Substitutions in an antibody Fv directed at a Rieske domain-containing protein

The target was a Rieske domain-containing protein from Streptomycetaceae.

Target sequence: MSPFRRERPPVCLGPLASLPEDVPTRVGTSPPVAILRHGDTVHVFEDRCPHAGAILSRGTLTNEHLTCPAHKATFEIATGRSLGPIPCRPLRTYKSWTENNLVYHSPSPRPTRKSNASPCPNQP

Starting Fv, with heavy (HC) and light (LC) chains each numbered sequentially: VH: QVQLVQSGAEVKKPGASVKVSCKAFGYKNLFQALHWVRQAPGQGLEWVGWITPLLAKTNYAQKFQGRVTMTRDTSISTAYMELSRLRSDDTAVYYCARETPSQGERDIWGQGTMVTVSS VL: DIQMTQSPSSVSASVGDRVTIACRASESISIALNWYQQRPGKAPQLLIYAADNLQSGVPSRFSGSGSGTDFTLTINSLQPEDFATYYCQQDFSDLWTFGGGTKLEIK

A model of the two together, with the target as the first chain:
Amino acid sequence: MSPFRRERPPVCLGPLASLPEDVPTRVGTSPPVAILRHGDTVHVFEDRCPHAGAILSRGTLTNEHLTCPAHKATFEIATGRSLGPIPCRPLRTYKSWTENNLVYHSPSPRPTRKSNASPCPNQP
Amino acid sequence: QVQLVQSGAEVKKPGASVKVSCKAFGYKNLFQALHWVRQAPGQGLEWVGWITPLLAKTNYAQKFQGRVTMTRDTSISTAYMELSRLRSDDTAVYYCARETPSQGERDIWGQGTMVTVSS
Amino acid sequence: DIQMTQSPSSVSASVGDRVTIACRASESISIALNWYQQRPGKAPQLLIYAADNLQSGVPSRFSGSGSGTDFTLTINSLQPEDFATYYCQQDFSDLWTFGGGTKLEIK
Repeated sequence: MSPFRRERPPVCLGPLASLPEDVPTRVGTSPPVAILRHGDTVHVFEDRCPHAGAILSRGTLTNEHLTCPAHKATFEIATGRSLGPIPCRPLRTYKSWTENNLVYHSPSPRPTRKSNASPCPNQP
Repeated sequence: QVQLVQSGAEVKKPGASVKVSCKAFGYKNLFQALHWVRQAPGQGLEWVGWITPLLAKTNYAQKFQGRVTMTRDTSISTAYMELSRLRSDDTAVYYCARETPSQGERDIWGQGTMVTVSS
Repeated sequence: DIQMTQSPSSVSASVGDRVTIACRASESISIALNWYQQRPGKAPQLLIYAADNLQSGVPSRFSGSGSGTDFTLTINSLQPEDFATYYCQQDFSDLWTFGGGTKLEIK
């Protein structure tokens, strides 16, 4: 098979300063994702609980563990690891980083080169 | 305190367009989608679409494809919904509403904008 | 598109009564079902999210239940301020769909 470009370019999501500290923020994408800022670190993850599809960003965040509001499935946000008590697949996470106070993420589970980032909208 | 404040009531003739504004106060999260919902007099709630203020991405209900345009000006924290080729059954209160809130926050809706389409 | 069917369209009840409102989705939406209250002349307000979670500040007399396609809002011990129209709404897809509403009138 010919090596076509299979990686999607990184997407700029906007300025880090726009994100509230330790408050999960749902991004209106398709499929929806959420962003969690902790200091200068950001995490981007699917915003549907793997158990039953509830909006995960409306759950409870404690010590970087996010608990789904529906059935209390709990996830370690940095890794997506399921912490129980309900067994479910890991939370899907996306590679994300900050650069010049802008937030980027890869829209696929595979890493992409940072030099391919889409331009961020300029902010006031 | 987060607040969404909409532009005032409009009276339009059939065939015209209307542009409703929704200005955010205390709102600094540019990632969340802003929804538009309308309600004809005595009728239920009808979703029109959403816009992400930061990315200017939109998603419109099929009923409004080709007649609605959602935009924003992030420098003044304002979103807009424009509906064209108005007809009498577009008479409604138009609301803007913030996407599902994060933990510990309540939902925020604008006060509504009455748009009346009559001869 | 997902259709939301709400019943009854109206109900008349007395203070202290228990009222139940039903909502049905045309296909499974898991628990992605919200309930809104709209008082006359006001914007809607979220009461319940993810089928059975009370929004902060909502009185405990409100409760929700259901999953898949069938959902219920229950108001125990109805109060005069509960006179309003109630809407269910799905957010399972990347769009919103509202039910037709239930007007609750207090005798």

No measurements entered this work; every structure and every outcome was predicted.

(1) The first variant combined HC Leu54 to Lys, HC Ser102 to Gly and LC Tyr49 to Trp. In the starting design, HC Leu54 lay against target Gly14, Pro15 and Pro121, HC Ser102 hydrogen-bonded to the backbone of target Pro24, and the framework residue LC Tyr49 rested on target Arg58. The model indicated that the substitutions weakened the interface, and the starting design was retained. The variant could not be placed reliably on the target, so its contacts were unknown and no single change could be blamed.

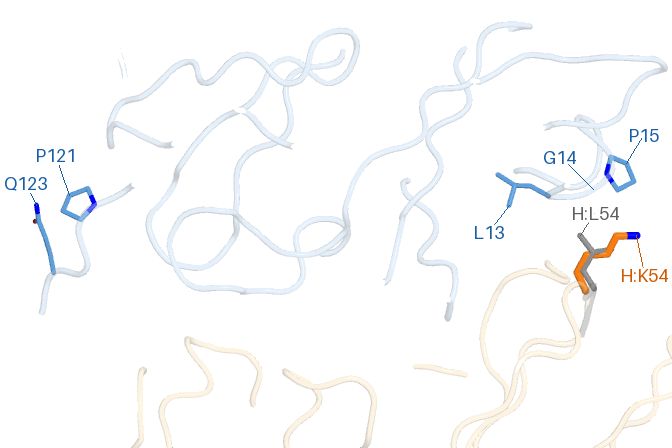
HC Leu54 to Lys near target Gly14, Pro15 and Pro121, with the old side chain in gray, the new one in orange and target residues in blue. Only one of the repeated predictions is pictured each time, with dashes for its possible hydrogen bonds; only those that persist from model to model count as bonds in the text.

(2) HC Asn29 to Arg, HC Glu99 to Gly and LC Tyr49 to Asn were made together. HC Asn29 in CDR-H1 had hydrogen-bonded to target Thr25, HC Glu99 in CDR-H3 had formed a salt bridge with target Arg26, and LC Tyr49 had contacted target Arg58. The set was predicted to render the Fv far less potent at binding than the starting design and was dropped. No dependable complex emerged. Glycine cannot form the salt bridge, but that loss could not be separated from the other changes.

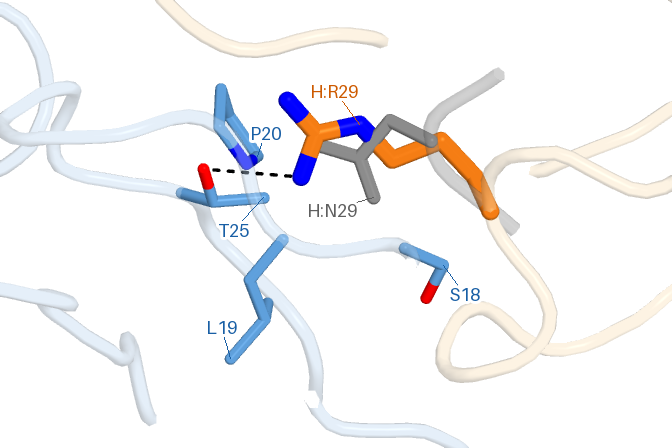
HC Asn29 to Arg, with target Ser18, Leu19, Pro20 and Thr25.

(3) HC Phe31 to Asn replaced a CDR-H1 ring that sat among target Leu13, Gly14, Leu19, Val27 and Ile35. The computed call was that binding went down relative to the starting design, so phenylalanine stayed. The binding mode of the variant was uncertain. A small polar amide was probably a poor replacement for an aromatic ring on this largely aliphatic patch.

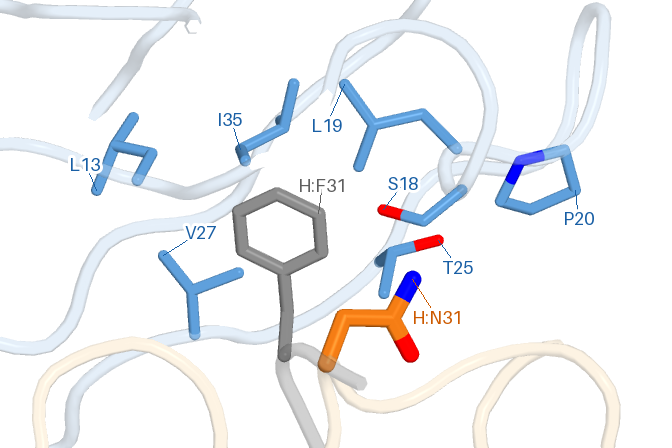
HC Phe31 to Asn, with target residues including Leu13, Leu19, Val27 and Ile35.

(4) HC Leu30 to Asn and HC Glu99 to Tyr were combined with HC Phe31 to Asn. HC Leu30 had only grazed target Ser18, HC Glu99 had paired with target Arg26, and HC Phe31 had covered the aliphatic patch. If tested, this variant was expected to come out behind the starting design, and it was not kept. Its position on the target was unresolved. Because HC Phe31 to Asn had been unfavorable alone, the result revealed little about the other two substitutions.

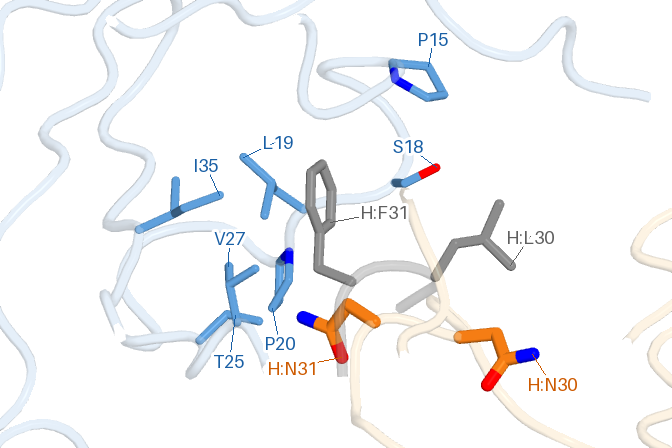
HC Phe31 to Asn and HC Leu30 to Asn, laid onto the earlier design's pose near target Pro15, Ser18, Leu19 and Val27.

(5) LC Tyr49 to Glu put an acidic side chain in place of the ring that rested on target Arg58. The modelled substitution was thought to leave the Fv less able to bind, and the starting design remained the best design so far. No trustworthy pose was obtained. The result suggested that an opposite charge at this position could not make up for the broad surface that tyrosine offered the arginine.

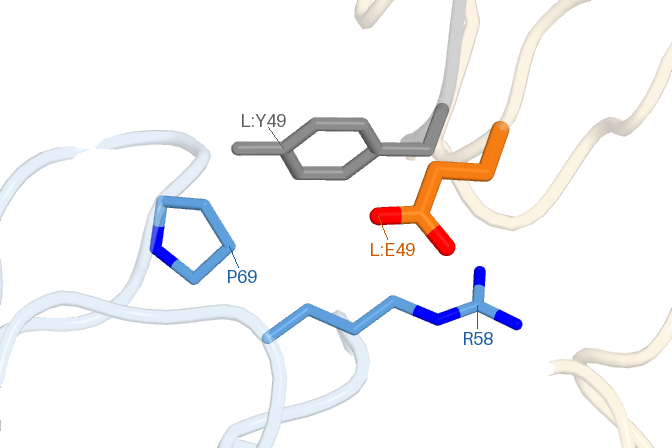
LC Tyr49 to Glu, with target Arg58 and Pro69.

(6) LC Asp91 to Glu lengthened an acidic CDR-L3 residue that had made only marginal contact with target Ile55. The prediction flagged it as probably tighter than the starting design, and it was carried forward. LC Glu91 packed against target Ile55 and formed a salt bridge with target Arg58, which also gained a hydrogen bond to the backbone of HC Thr100. The extra methylene probably brought the carboxylate within reach of the arginine while adding nonpolar surface beside the isoleucine.

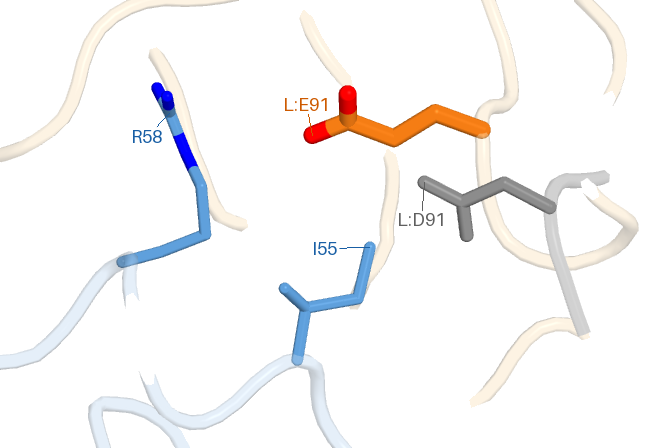
LC Asp91 to Glu, with target Ile55 and Arg58.

(7) HC Phe31 to Gln exchanged the ring lying on target Leu13, Gly14, Leu19, Val27 and Ile35 for an amide longer than asparagine. According to the model, this greatly weakened the interface relative to the best design so far, and it was discarded. New contacts could not be assigned. With both amides unfavorable as single substitutions, the patch appeared to need hydrophobic bulk that a longer polar side chain did not supply.

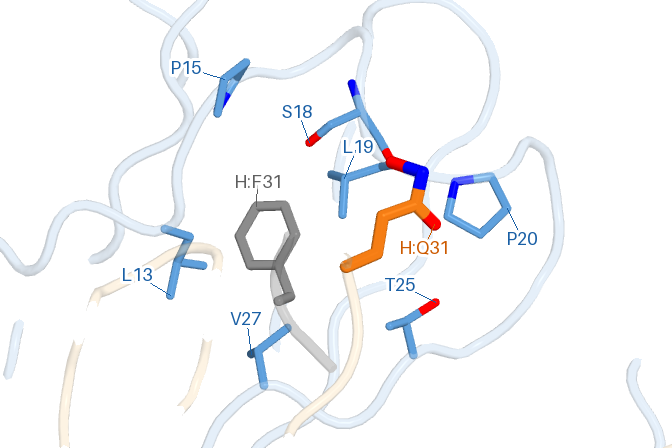
HC Phe31 to Gln, with target residues including Leu13, Pro15, Leu19 and Val27.

(8) HC Asn29 to Leu replaced the hydrogen-bonding partner of target Thr25 with a nonpolar residue of similar size. It was predicted to make the Fv a less potent binder than the best design so far, so asparagine was kept. HC Leu29 found no consistent target contact. HC Phe31 gained contact with target Ser18 but lost target Gly14, and packing was also lost between HC Glu105 and target Val23 and between LC Phe92 and target Arg48. The hydrogen bond may therefore have helped to seat the Fv as a whole.

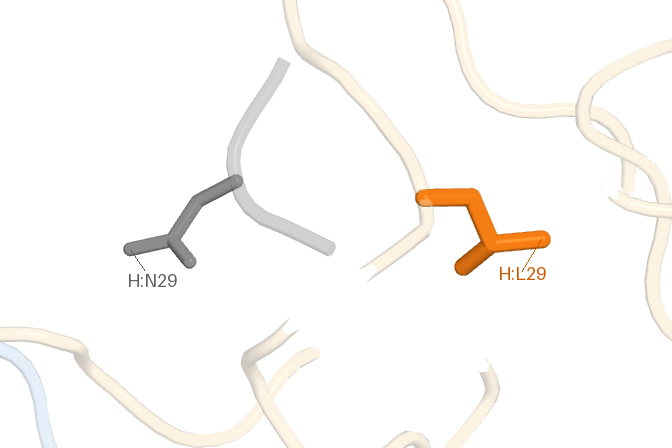
HC Asn29 to Leu, with the old binder laid onto the new pose and no target residue close enough to be drawn.

(9) HC Leu54 to Phe enlarged a CDR-H2 residue that, in the best design so far, touched target Leu13, Gly14 and Asn122. Here the call was a large rise in predicted binding, and the substitution was carried forward alongside LC Glu91. The ring lay along target Cys12, Leu13, Gly14 and Pro15. In addition, HC Leu55 met target Leu13, and HC Leu30 packed against target Ser18 and used its own backbone to hydrogen-bond to it. Since glycine leaves a strand's backbone exposed, a flat ring probably covered this stretch better than a branched side chain did.

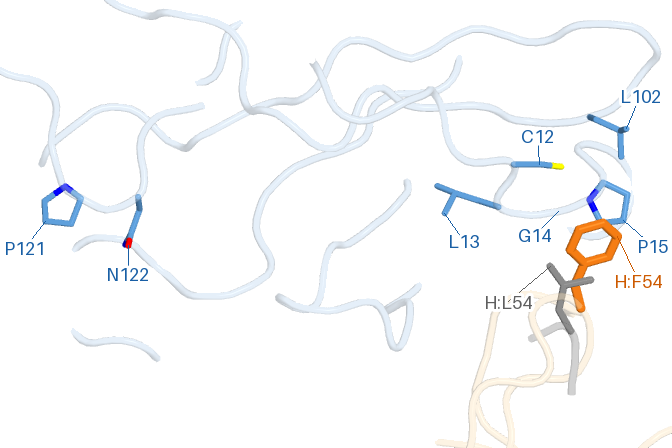
HC Leu54 to Phe, with target residues including Cys12, Leu13, Gly14, Pro15 and Leu102.

(10) HC Asn29 to Phe, HC Phe54 to Tyr and HC Glu105 to Met were introduced together. The outgoing residues had, respectively, hydrogen-bonded to target Thr25, covered the target strand from Cys12 through Pro15, and leaned on target Val23. In a test, the variant would be expected to fall far behind the best design so far, and it was set aside. The model gave no reliable arrangement of the complex. Loss of the HC Asn29 hydrogen bond may have contributed, as in variant 8, but the effects of the tyrosine hydroxyl and the methionine were not isolated.

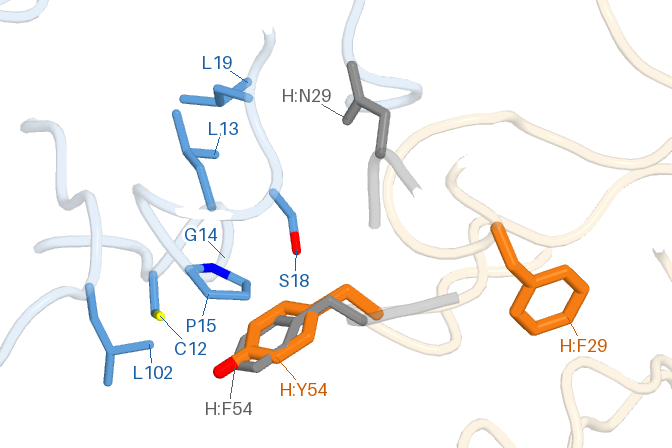
HC Phe54 to Tyr and HC Asn29 to Phe, near target Cys12 through Pro15, Ser18 and Leu19.

(11) This variant carried HC Lys28 to Thr, LC Ile31 to Val and LC Ala32 to Ser. HC Lys28 had brushed target Ser18; in CDR-L1, LC Ile31 had rested on target Pro69 and Ala70, and LC Ala32 had just reached target Ile55. The changes were predicted to leave the Fv better able to bind than the best design so far, and all three were carried forward. Each new residue kept the contacts of its predecessor, while LC Asp94 gained a salt bridge with target Arg48. That bridge may have helped, but contacts at the substituted positions did not explain the gain.

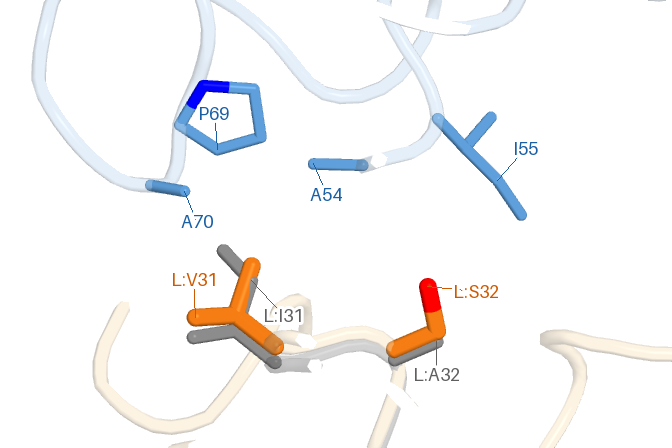
LC Ile31 to Val and LC Ala32 to Ser, with target Ala54, Ile55, Pro69 and Ala70.

(12) HC Leu55 to Met altered a CDR-H2 residue lying against target Leu13. The model flagged it as probably indistinguishable from the best design so far, and leucine was retained. Methionine preserved the contact and also reached target Thr29. The added contact was perhaps too minor to matter, or was offset by the cost of ordering a more flexible side chain.

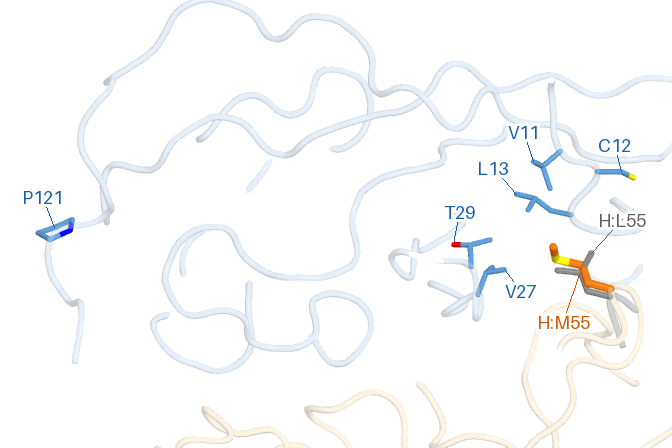
HC Leu55 to Met, with target residues including Leu13, Val27 and Thr29.

(13) HC Leu30 to Asp and HC Leu55 to Asn were combined with LC Val31 to Ile. HC Leu30 had contacted target Pro15 and Ser18, its backbone hydrogen-bonding to the latter; HC Leu55 had touched target Leu13, and LC Val31 target Pro69 and Ala70. The model reported a much weaker interface than in the best design so far, and the variant was rejected. HC Asp30 held no stable contact, HC Asn55 only skimmed target Gly28 and Thr29, and LC Ile31 added target Ala54 to the existing contacts. Elsewhere, HC Thr52 and the HC Phe31 backbone gained hydrogen bonds to the backbone of target Gly28, and HC Gln32 met target Thr25. However, HC Phe31 lost target Val103, and HC Ser102 lost its bond to the backbone of target Ser57. The new contacts probably failed to repay the nonpolar packing of the two leucines, although neither change was examined alone.

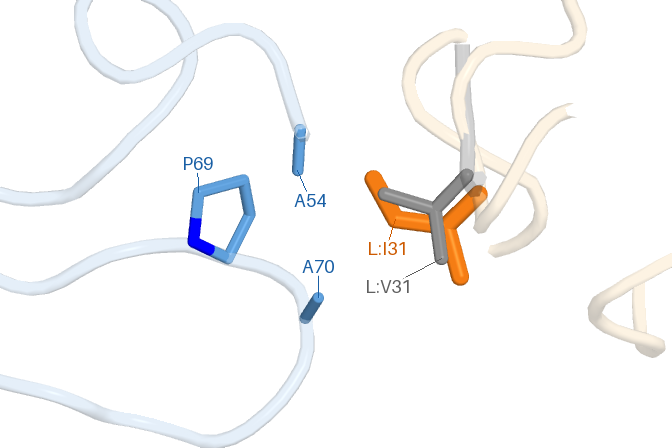
LC Val31 to Ile, with target Ala54, Pro69 and Ala70.

(14) HC Leu55 to Arg placed a long, charged side chain where leucine touched target Leu13. The prediction rendered the Fv about as potent at binding as the best design so far, which was left unchanged. Arginine still lay against target Leu13, presumably through its aliphatic stem. Leucine, methionine and arginine thus all maintained a contact that asparagine had lacked in variant 13.

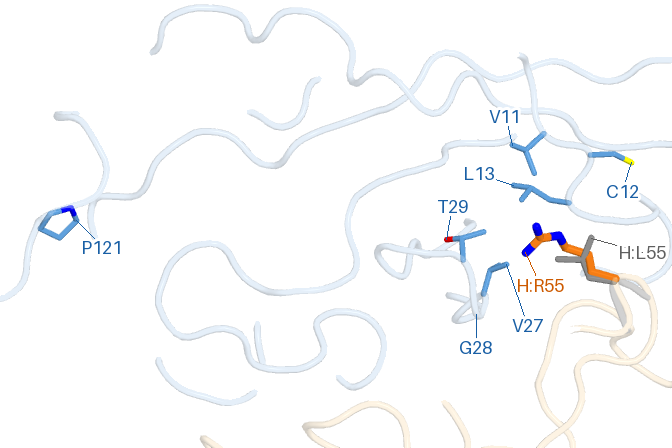
HC Leu55 to Arg, with target residues including Leu13, Val27, Gly28 and Thr29.

(15) HC Thr100 to Ser removed a methyl group from a CDR-H3 residue that packed against target Arg58 and hydrogen-bonded to it through its own backbone. The computed call was that binding fell below that of the best design so far, and threonine stayed. Serine kept the hydrogen bond but not the packing. Also lost were the salt bridge from HC Glu99 to target Arg58, the bond from HC Ser102 to the backbone of target Ser57, and the contact of HC Glu105 with target Val23. The branched side chain probably helped to hold the loop in place around the arginine.

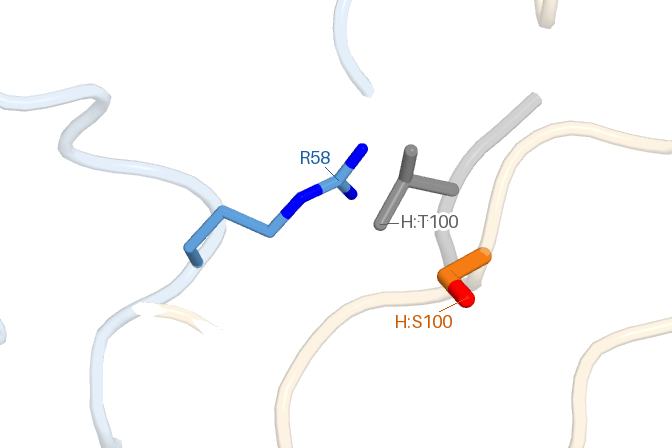
HC Thr100 to Ser, with target Arg58.

(16) HC Phe54 to Leu, HC Thr100 to Asn and LC Ser32 to Phe were made together. HC Phe54 had covered target Cys12 through Pro15 and Leu102, HC Thr100 had engaged target Arg58, and LC Ser32 had lightly touched target Ile55. If tested, the variant was expected to trail the best design so far by a wide margin, and it was not adopted. Its pose could not be established. Variants 9 and 15 suggested that both HC changes were costly, while the effect of LC Phe32 remained unknown.

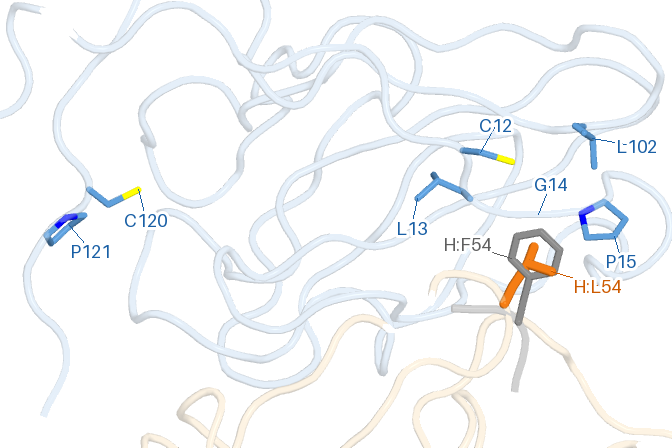
HC Phe54 to Leu, with target residues including Cys12, Leu13, Gly14, Pro15 and Leu102.

The best design overall was variant 11, which differed from the start by HC Lys28 to Thr, HC Leu54 to Phe, LC Ile31 to Val, LC Ala32 to Ser and LC Asp91 to Glu. Its interface was modelled with confidence, and it was predicted to bind far better than the starting design.

Final sequence: VH: QVQLVQSGAEVKKPGASVKVSCKAFGYTNLFQALHWVRQAPGQGLEWVGWITPFLAKTNYAQKFQGRVTMTRDTSISTAYMELSRLRSDDTAVYYCARETPSQGERDIWGQGTMVTVSS VL: DIQMTQSPSSVSASVGDRVTIACRASESISVSLNWYQQRPGKAPQLLIYAADNLQSGVPSRFSGSGSGTDFTLTINSLQPEDFATYYCQQEFSDLWTFGGGTKLEIK

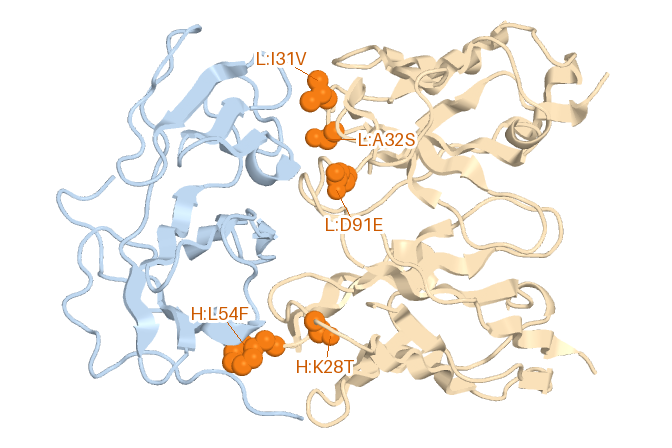
The whole final complex, with the target in pale blue, the Fv in pale orange and the side chains that differ from the start as orange spheres.

Taken together, the predictions favored aromatic, nonpolar cover for the target surface around Leu13, Gly14 and Pro15. Phenylalanine was preferred to amides at HC position 31, where it also reached target Leu19, Val27, Ile35 and Val103, and to leucine at HC position 54. HC Leu30 bordered this patch, and HC position 55 accepted leucine, methionine or arginine, each able to lay aliphatic carbons against target Leu13.

Around target Arg58, the predictions favored glutamate over the shorter aspartate at LC position 91 and threonine over serine at HC position 100, with HC Glu99 supplying another salt bridge. They also favored a hydrogen-bonding asparagine at HC position 29, facing target Thr25. In the final model, LC Asp94 paired with target Arg26 and Arg48, and LC Val31 rested on target Pro69 and Ala70, although neither position was varied alone.

The changes to avoid, on these predictions, were polar amides at HC position 31, loss of the HC Asn29 hydrogen bond, trimming of HC Thr100, and glutamate in place of LC Tyr49. Short polar residues at HC positions 30 and 55 also appeared unfavorable, though that evidence came only from combined substitutions.